# A minibinder against bacterial phosphoribosyl-AMP cyclohydrolase

The starting design was a helical minibinder of 78 residues, docked on a patch of loops and strands of bacterial phosphoribosyl-AMP cyclohydrolase. All structures and binding outcomes described here came from computation, and none was measured in an experiment.

Target sequence: MSDKLKTIKIKNISDFVNQVDWAKVNGLAPVITQDYWRGRVLMLGYMNREALQKTLTEGKITYYSRIRSVLWTKGETSGNFQIVKKVFLDCDNDTILIKIKQKGAVCHTGRKTCFYQEIN

Starting binder: GAADDDDEEDERFFRRLRREFEERGIFDEFKARVRRLAKKKGIKVPKKLTLRERLDLAADVFDDAEHEALFAIIREAQ

Predicted complex (target, then binder):
């Protein structure tokens, strides 16, 4: 009787990408990144279908820049890529969680997380 | 400042993690295992590695059981 809910496995990259509800998110899904070992939430970015496909195929995160309307692979200049370890799709199929291995700073401010401002 | 707080927290975490490895008597074995597995996969491994760098390699080269064991140790250091 006592049965814990198990993680549902999506067979491959193609099935994962196609399961995202792209229509609901108007082609642009939010992506939460989290540190693999320590579990700290690091930043939020966005991916279109192409960015997600590229991310899953290459094993390093490529975001879609809403301001510049281009794909952007974090770490191309610095060498400090966000290396994909695990990827999850939320229950509504509209938000992506990626657990990563991160070398160096995550935030453009030089901090290890973009979430460093706390209400007191 | 706030950036100093991030660095200080990281330093404390890695000191606790190092202590966890040493108290369990497995630090030398962990270091050797990570290096051996990385070399087996063709990954270039420097002579000296920080504990953070060893965790980065472990993420890539450890099997599932080793990952779970390492997560348990990391949990104690958090």
């Amino acid at each position: 009787m006592s049965d814990k809910l198990k993680t549902i496995k999506i067979k491959n990259i193609s099935d994962f990408v196609n399961q995202v509800d792209w229509a609901k998110v108007n082609g642009l899904a939010p992506v939460i990144t989290q540190d693999y070992w320590r579990g700290r939430v690091l930043m939020l970015g966005y991916m279109n279908r192409e960015a997600l496909q590229k991310t899953l195929t290459e094993g390093k995160i490529t975001y879609y820049s809403r301001i510049r309307s281009v794909l952007w692979t974090k770490g191309e200049t610095s060498g400090n890529f966000q290396i994909v370890k695990k990827v999850f799709l939320d229950c509504d199929n509209d938000t992506i969680l990626i657990k990563i291995k991160q070398k160096g700073a995550v935030c453009h401010t030089g901090r290890k997380t973009c979430f460093y401002q706390e209400i007191n | 400042g706030a950036a100093d707080d991030d660095d200080e927290e990281d330093e404390r975490f890695f000191r606790r993690l190092r202590r966890e490895f040493e108290e369990r008597g497995i630090f030398d074995e962990f270091k050797a295992r990570v290096r051996r597995l990385a070399k087996k996969k063709g990954i270039k491994v420097p002579k000296k590695l920080t504990l953070r760098e060893r965790l980065d390699l472990a993420a890539d080269v450890f099997d599932d059981a080793e990952h779970e064991a390492l997560f348990a140790i990391i949990r104690e250091a958090q």

Binder helices 3 and 4 enclosed target Y36 and W37 with L55, A59, H67, L70, F71 and I74. The rest of the site was largely basic. On helix 1, E9 and D10 formed salt bridges with target R38, and F13 lay against the same arginine. On helix 3, D60 paired with target K85 and K101.

Each variant was compared with the parent sequence, meaning the best design up to that point. Residues belong to the binder unless labelled as the target's.

## The aromatic pair and target K101

A2P, A3K and F71K together were predicted to impair binding. In the parent sequence, A2 rested against target R111, A3 had no steady partner, and F71 on helix 4 covered target Y36 and W37. The variant could not be placed reliably. A charged lysine is probably a poor substitute for a ring beside two aromatics, though the loop mutations may have contributed.

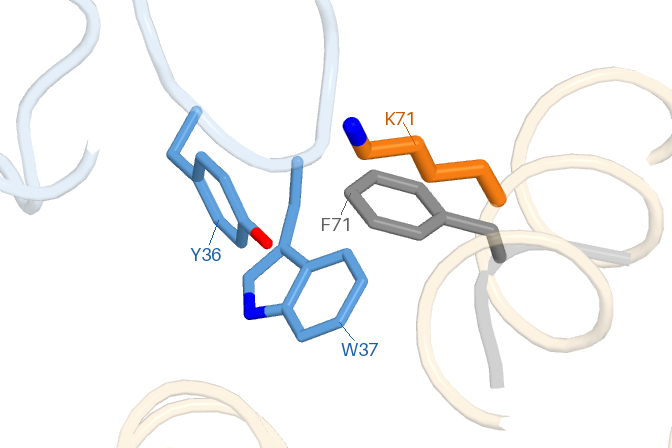
F71K beside target Y36 and W37, with the old side chain in gray, the new one in orange and target residues in blue. Dashes in these pictures mark polar contacts in a single prediction; a bond that most other predictions lack is treated as absent in the text.

With E20A, K40A and D56S, predicted affinity was higher, and this variant became the parent sequence. Positions 20 and 40, on helices 1 and 2, had no lasting target contact before or after. S56 on helix 3 kept the aspartate's packing and backbone hydrogen bond with target K101, so the contacts did not explain the gain.

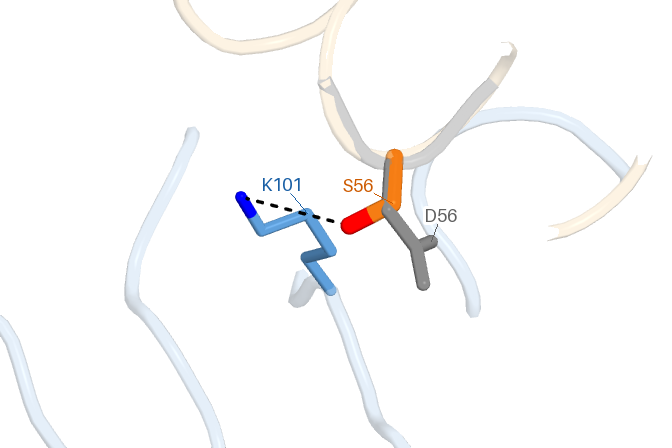
D56S next to target K101.

Pairing F71K with I74V gave a large predicted loss. Both original side chains had pressed on target W37 from helix 4, with F71 also reaching target Y36, and no dependable pose emerged without them. Adding a charge while trimming its neighbor plausibly spoiled the nonpolar cover over the tryptophan.

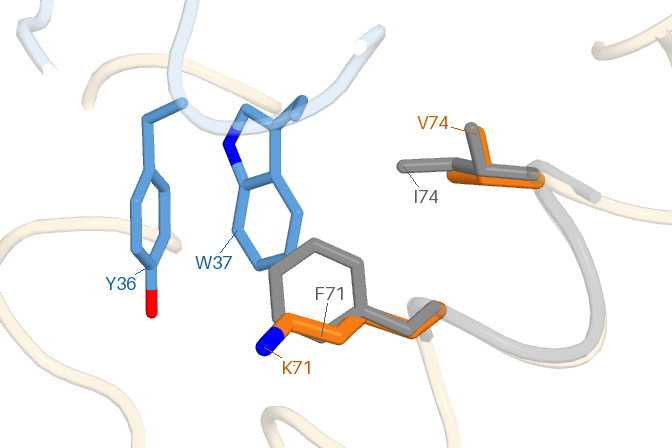
F71K and I74V laid onto the parent's pose, with target Y36 and W37.

D6T with S56E was disfavored by the calculation. D6 on helix 1 had formed a salt bridge with target R40 and leaned on target K112, whereas the neutral threonine only grazed the arginine. E56 still touched target K101 but lost the backbone hydrogen bond, and it formed no salt bridge despite its complementary charge.

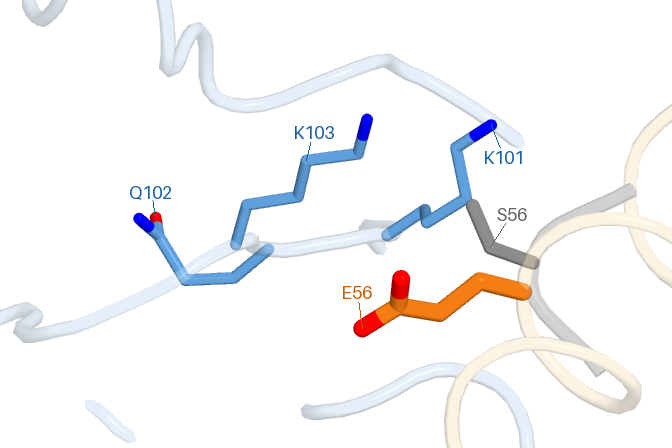
S56E with target K101, Q102 and K103.

The modelled interaction got weaker with A40K and F62L. Neither position 40, restored to lysine, nor loop position 62 held a steady target contact in either design. Elsewhere, A2 and D6 gained polar contacts with target R111, and A59 reached target K101. These additions did not account for a loss, which may instead have arisen within the binder's own fold.

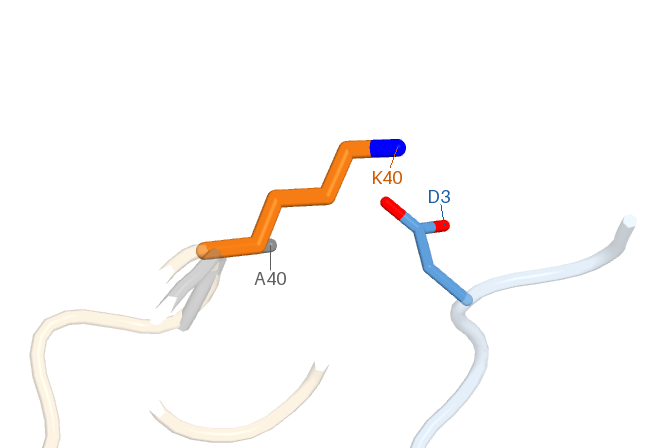
A40K and target D3, with the parent binder laid onto the new pose.

## Helices 3 and 4 and the terminal loops

R52W, H67Q and I74V were predicted to improve binding, and all three were carried forward. R52 on helix 3 had held a positive charge close to target K112, while the tryptophan settled against target Q102 and K103. On helix 4, Q67 kept the histidine's hydrogen bond to target Y36 and its contact with target W37, but no longer packed against the tyrosine. V74 touched target W37 as isoleucine had. Exchanging repulsion for packing at position 52 is a likely explanation, although that mutation was not tested alone.

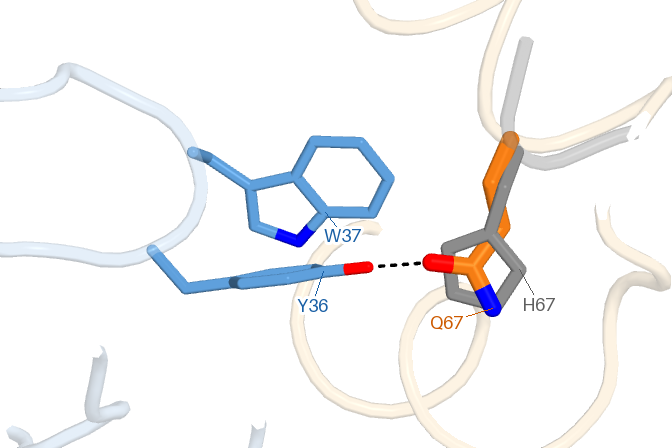
H67Q beside target Y36 and W37.

Predicted affinity was much lower with F71W and Q78F. F71 had fitted against the target's aromatic pair, and the C-terminal Q78 had lain along target R38 and hydrogen-bonded to its backbone. The variant's placement was uncertain. Tryptophan may have been too bulky at position 71, and a phenylalanine side chain cannot supply glutamine's hydrogen bond.

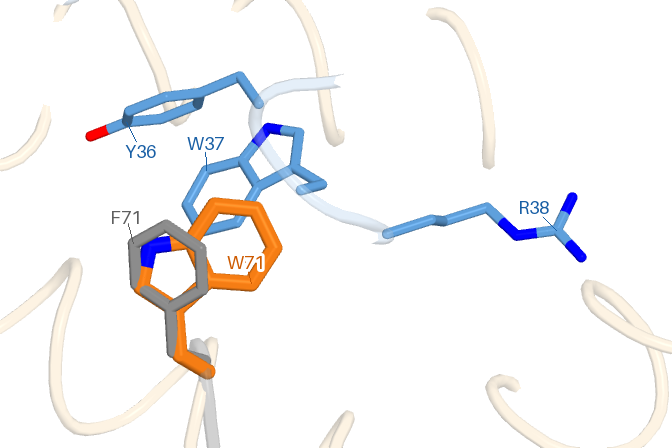
F71W laid onto the parent's pose, with target Y36, W37 and R38.

A3K and D4S, in the N-terminal loop, brought a predicted gain and joined the parent sequence. A3 had brushed target G110, whereas K3 had no regular partner. S4 lightly touched target R111, where D4 had made no steady contact. Nearby, D6 exchanged a hydrogen bond to the backbone of target K112 for a salt bridge with target R40, so the benefit may have been indirect.

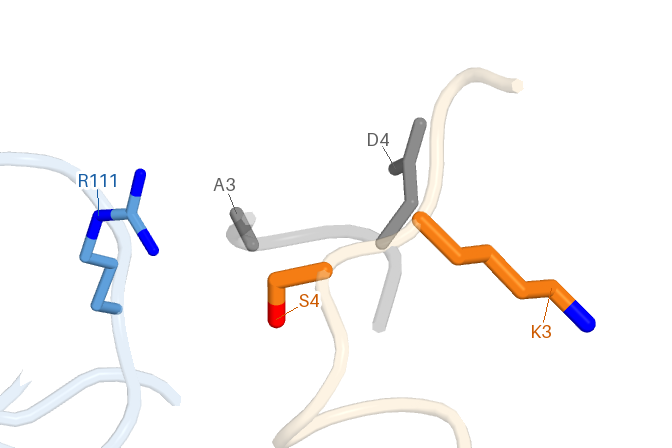
A3K and D4S near target R111, with the parent binder laid onto the new pose.

The combination of E53L, Q67S and F71Y was strongly disfavored by the calculation. No trustworthy pose was found, leaving only the old contacts as a guide. Leucine could not keep E53's salt bridge with target K103, and serine was perhaps too short to replace Q67's hydrogen bond to target Y36. Tyrosine also added a hydroxyl to a ring that had been packed against the target's aromatics.

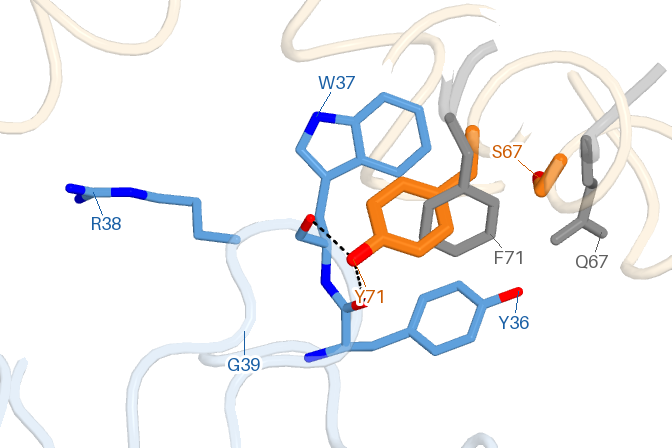
F71Y and Q67S with target Y36, W37, R38 and G39.

D10P, L55A and S56L were predicted to impair binding severely. In the parent sequence, D10 paired with target R38 and R40, L55 lay against target W37, and S56 hydrogen-bonded to target K101. The variant had no well-defined binding mode. Proline removed a charge and may have distorted helix 1, while the helix 3 mutations took away nonpolar surface at one position and a hydroxyl at the next.

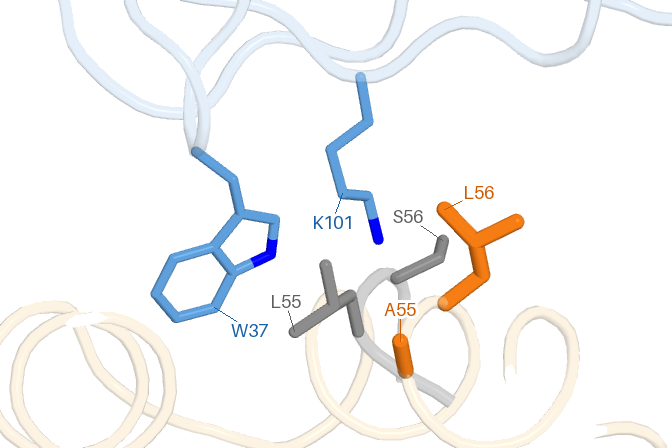
S56L and L55A laid onto the parent's pose, with target W37 and K101.

A large predicted loss followed from E8D, F71A and V74A. E8 had no steady role at the interface, but F71 and V74 had both covered target W37. The resulting complex was too uncertain to interpret, although two alanines would presumably leave much of that large indole ring uncovered.

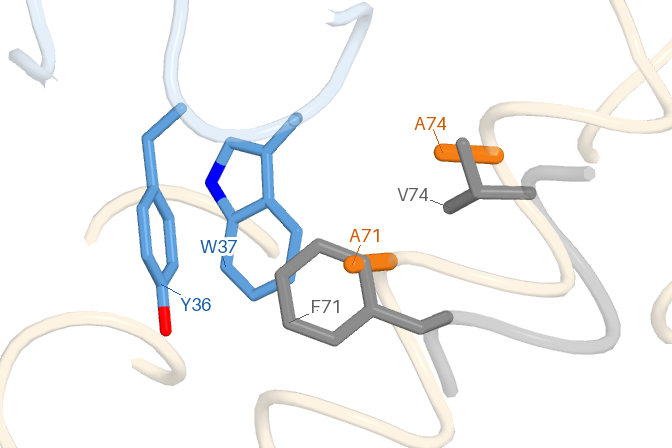
F71A and V74A beside target Y36 and W37.

## Helices 1 and 4 around the target's Y36 to R40 loop

With D10Q and F71G, the modelled interaction got much weaker. Glutamine lacked the charge with which D10 had engaged target R38 and R40, and glycine offered no side chain to target Y36 and W37. Either mutation could explain why the binder could not be docked convincingly.

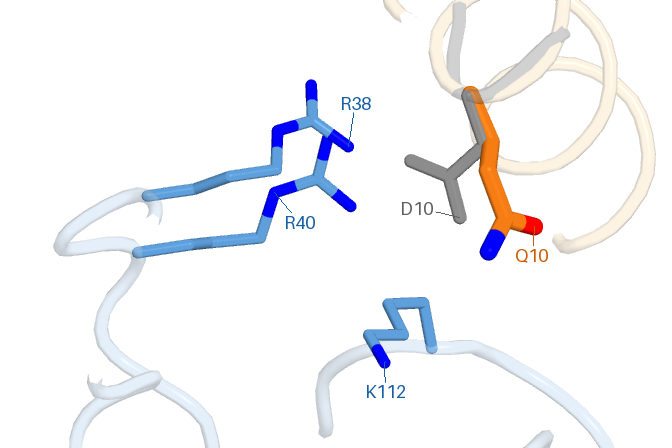
D10Q laid onto the parent's pose, with target R38, R40 and K112.

D6S, E9W and F71M lowered predicted affinity sharply. S6 gave up the aspartate's contacts with target R40 and K112. W9 lay across target R38 and R40, which E9 had only skimmed, and M71 still met both target aromatics. New contacts appeared, including a salt bridge from D7 to target R40, but helix 3 lost the salt bridges from E53 to target K103 and from D60 to target K85. The extra packing on helix 1 apparently did not make up for these losses.

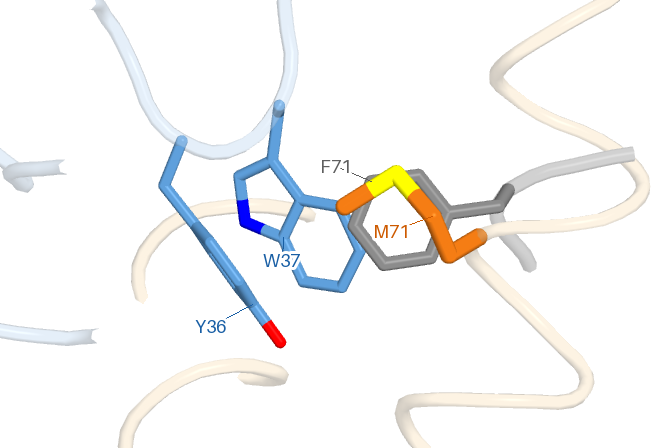
F71M beside target Y36 and W37.

The calculation heavily disfavored D6E, Q67M and L70N. D6 had paired with target R40, Q67 had hydrogen-bonded to target Y36, and L70 had rested on target W37. No reliable new contacts could be assigned. Glutamate preserved the charge at a longer reach, whereas the helix 4 mutations reversed the polarity of both positions, probably the more disruptive change.

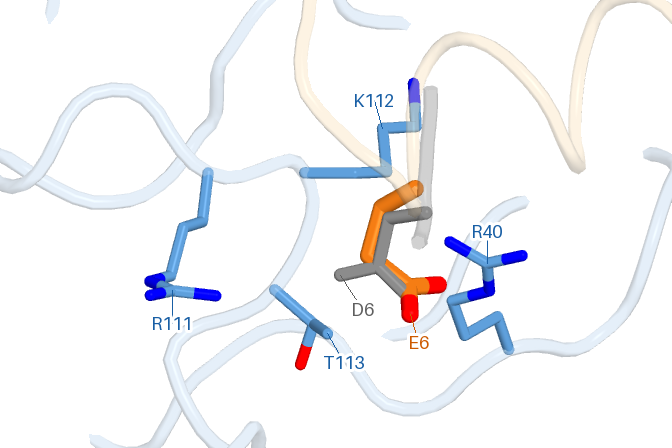
D6E laid onto the parent's pose, with target R40, R111, K112 and T113.

For W52A with F71H, predicted affinity was lower. A52 no longer reached target Q102 and K103, and the neighboring E53 lost its salt bridge to that lysine. At target K112, a salt bridge from D7 replaced packing by D6. H71 kept a ring against target Y36 and W37, although a more polar one. The result fitted a useful packing role for W52 without separating it from the effect of the histidine.

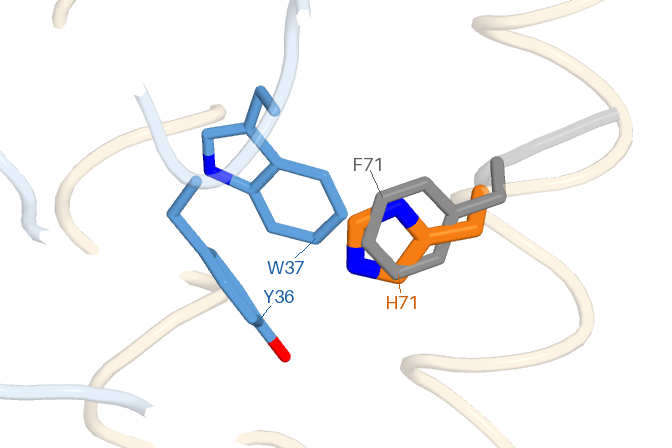
F71H beside target Y36 and W37.

F13Q, L70W and Q78E produced a large predicted loss. F13 and Q78 had both lain against target R38, and L70 against target W37. The model could not position the variant with confidence. An extra acid near the arginine might look attractive, but any benefit was seemingly outweighed by losing the phenyl ring, crowding position 70, or both.

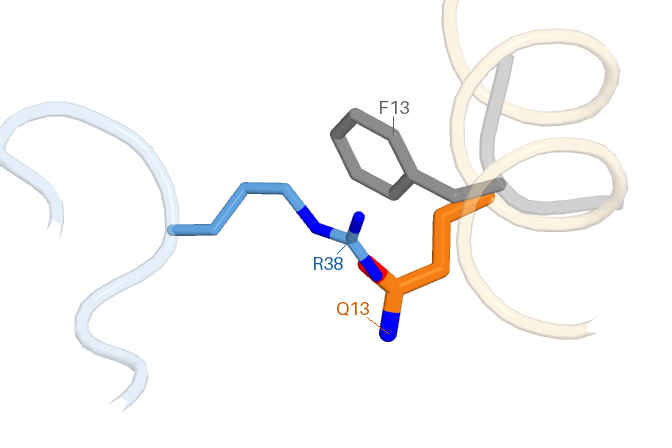
F13Q laid onto the parent's pose, with target R38.

F13I and L70Y were predicted to impair binding greatly, and the pose was left unresolved. A flat phenyl ring suits the side of an arginine such as target R38, and branched isoleucine may not have reproduced that fit. Tyrosine may also have been too large for leucine's place against target W37.

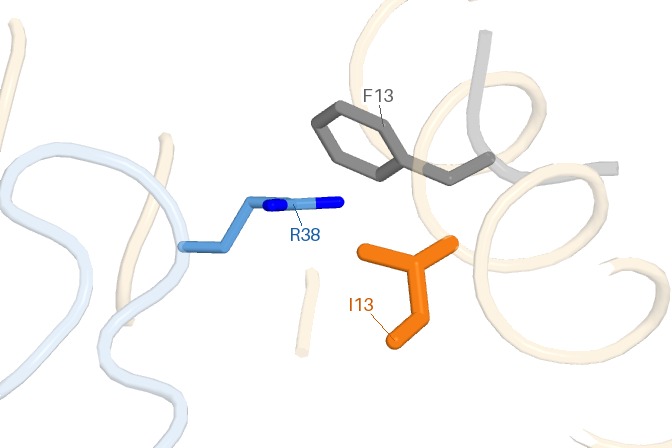
F13I next to target R38.

## Helix 3 and the strand lysines

The modelled interaction became far weaker with D10S, S56T and D60S. The serines removed the charges that had paired D10 with target R38 and R40, and D60 with target K85 and K101. Threonine kept a hydroxyl at position 56 but added a branch. No credible pose remained, plausibly because two basic patches lost their partners at once.

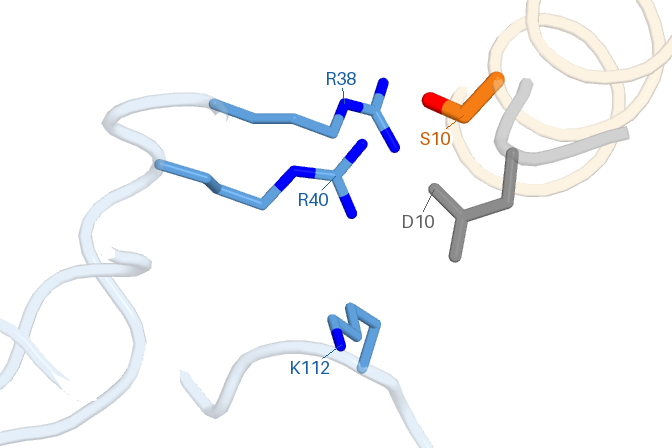
D10S laid onto the parent's pose, with target R38, R40 and K112.

S56Q, A59D and D60E led to a steep predicted loss. D59 formed salt bridges with target K85 and K101, but E60 made no steady contact, and Q56 lost the serine's hydrogen bonding to target K101 and merely brushed target W37. W52 and E53 both came away from target K103, while helix 1 picked up contacts. Moving the lysines' acidic partner by one residue may have shifted helix 3 out of place.

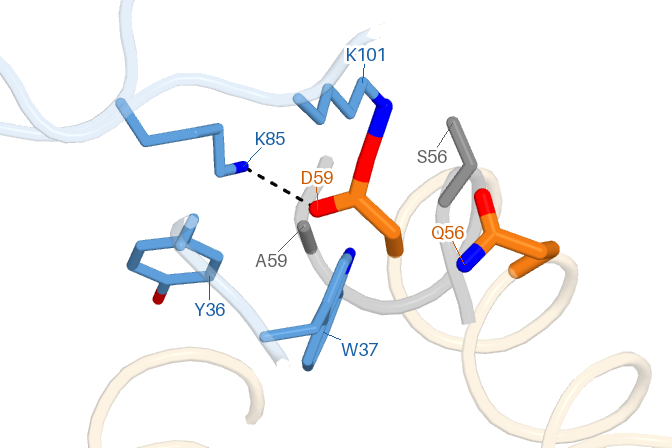
A59D and S56Q with target Y36, W37, K85 and K101.

## The whole interface

The best design overall carried A3K, D4S, E20A, K40A, R52W, D56S, H67Q and I74V. Its predicted affinity was far higher than that of the starting design, and its interface was modelled with confidence.

Final binder: GAKSDDDEEDERFFRRLRRAFEERGIFDEFKARVRRLAKAKGIKVPKKLTLWERLSLAADVFDDAEQEALFAIVREAQ

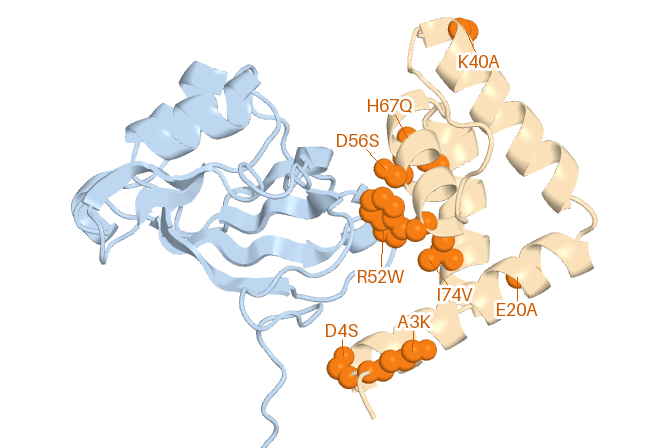
The whole final complex, with the target in pale blue, the binder in pale orange and side chains that differ from the start as orange spheres.

Every variant combined mutations, so preferences at single positions are inferences. The predictions favored a close nonpolar fit around target Y36 and W37, built from L55, A59, L70, F71 and valine or isoleucine at 74, with a hydrogen-bonding glutamine or histidine at 67. Every variant that replaced F71 or L70 was disfavored, even when the replacement was aromatic.

Around that center, the predictions favored acids facing the target's basic residues: D6 and D10 at the target R38 and R40 patch, E53 at target K103, and D60 at target K85 and K101. They also favored keeping F13 and Q78 against target R38, a small serine at 56, and tryptophan at 52 in place of a positive charge near target K112. On this evidence, the changes to avoid are charge, extra bulk or deep truncation in the nonpolar center, and neutralizing or moving the acids that surround it.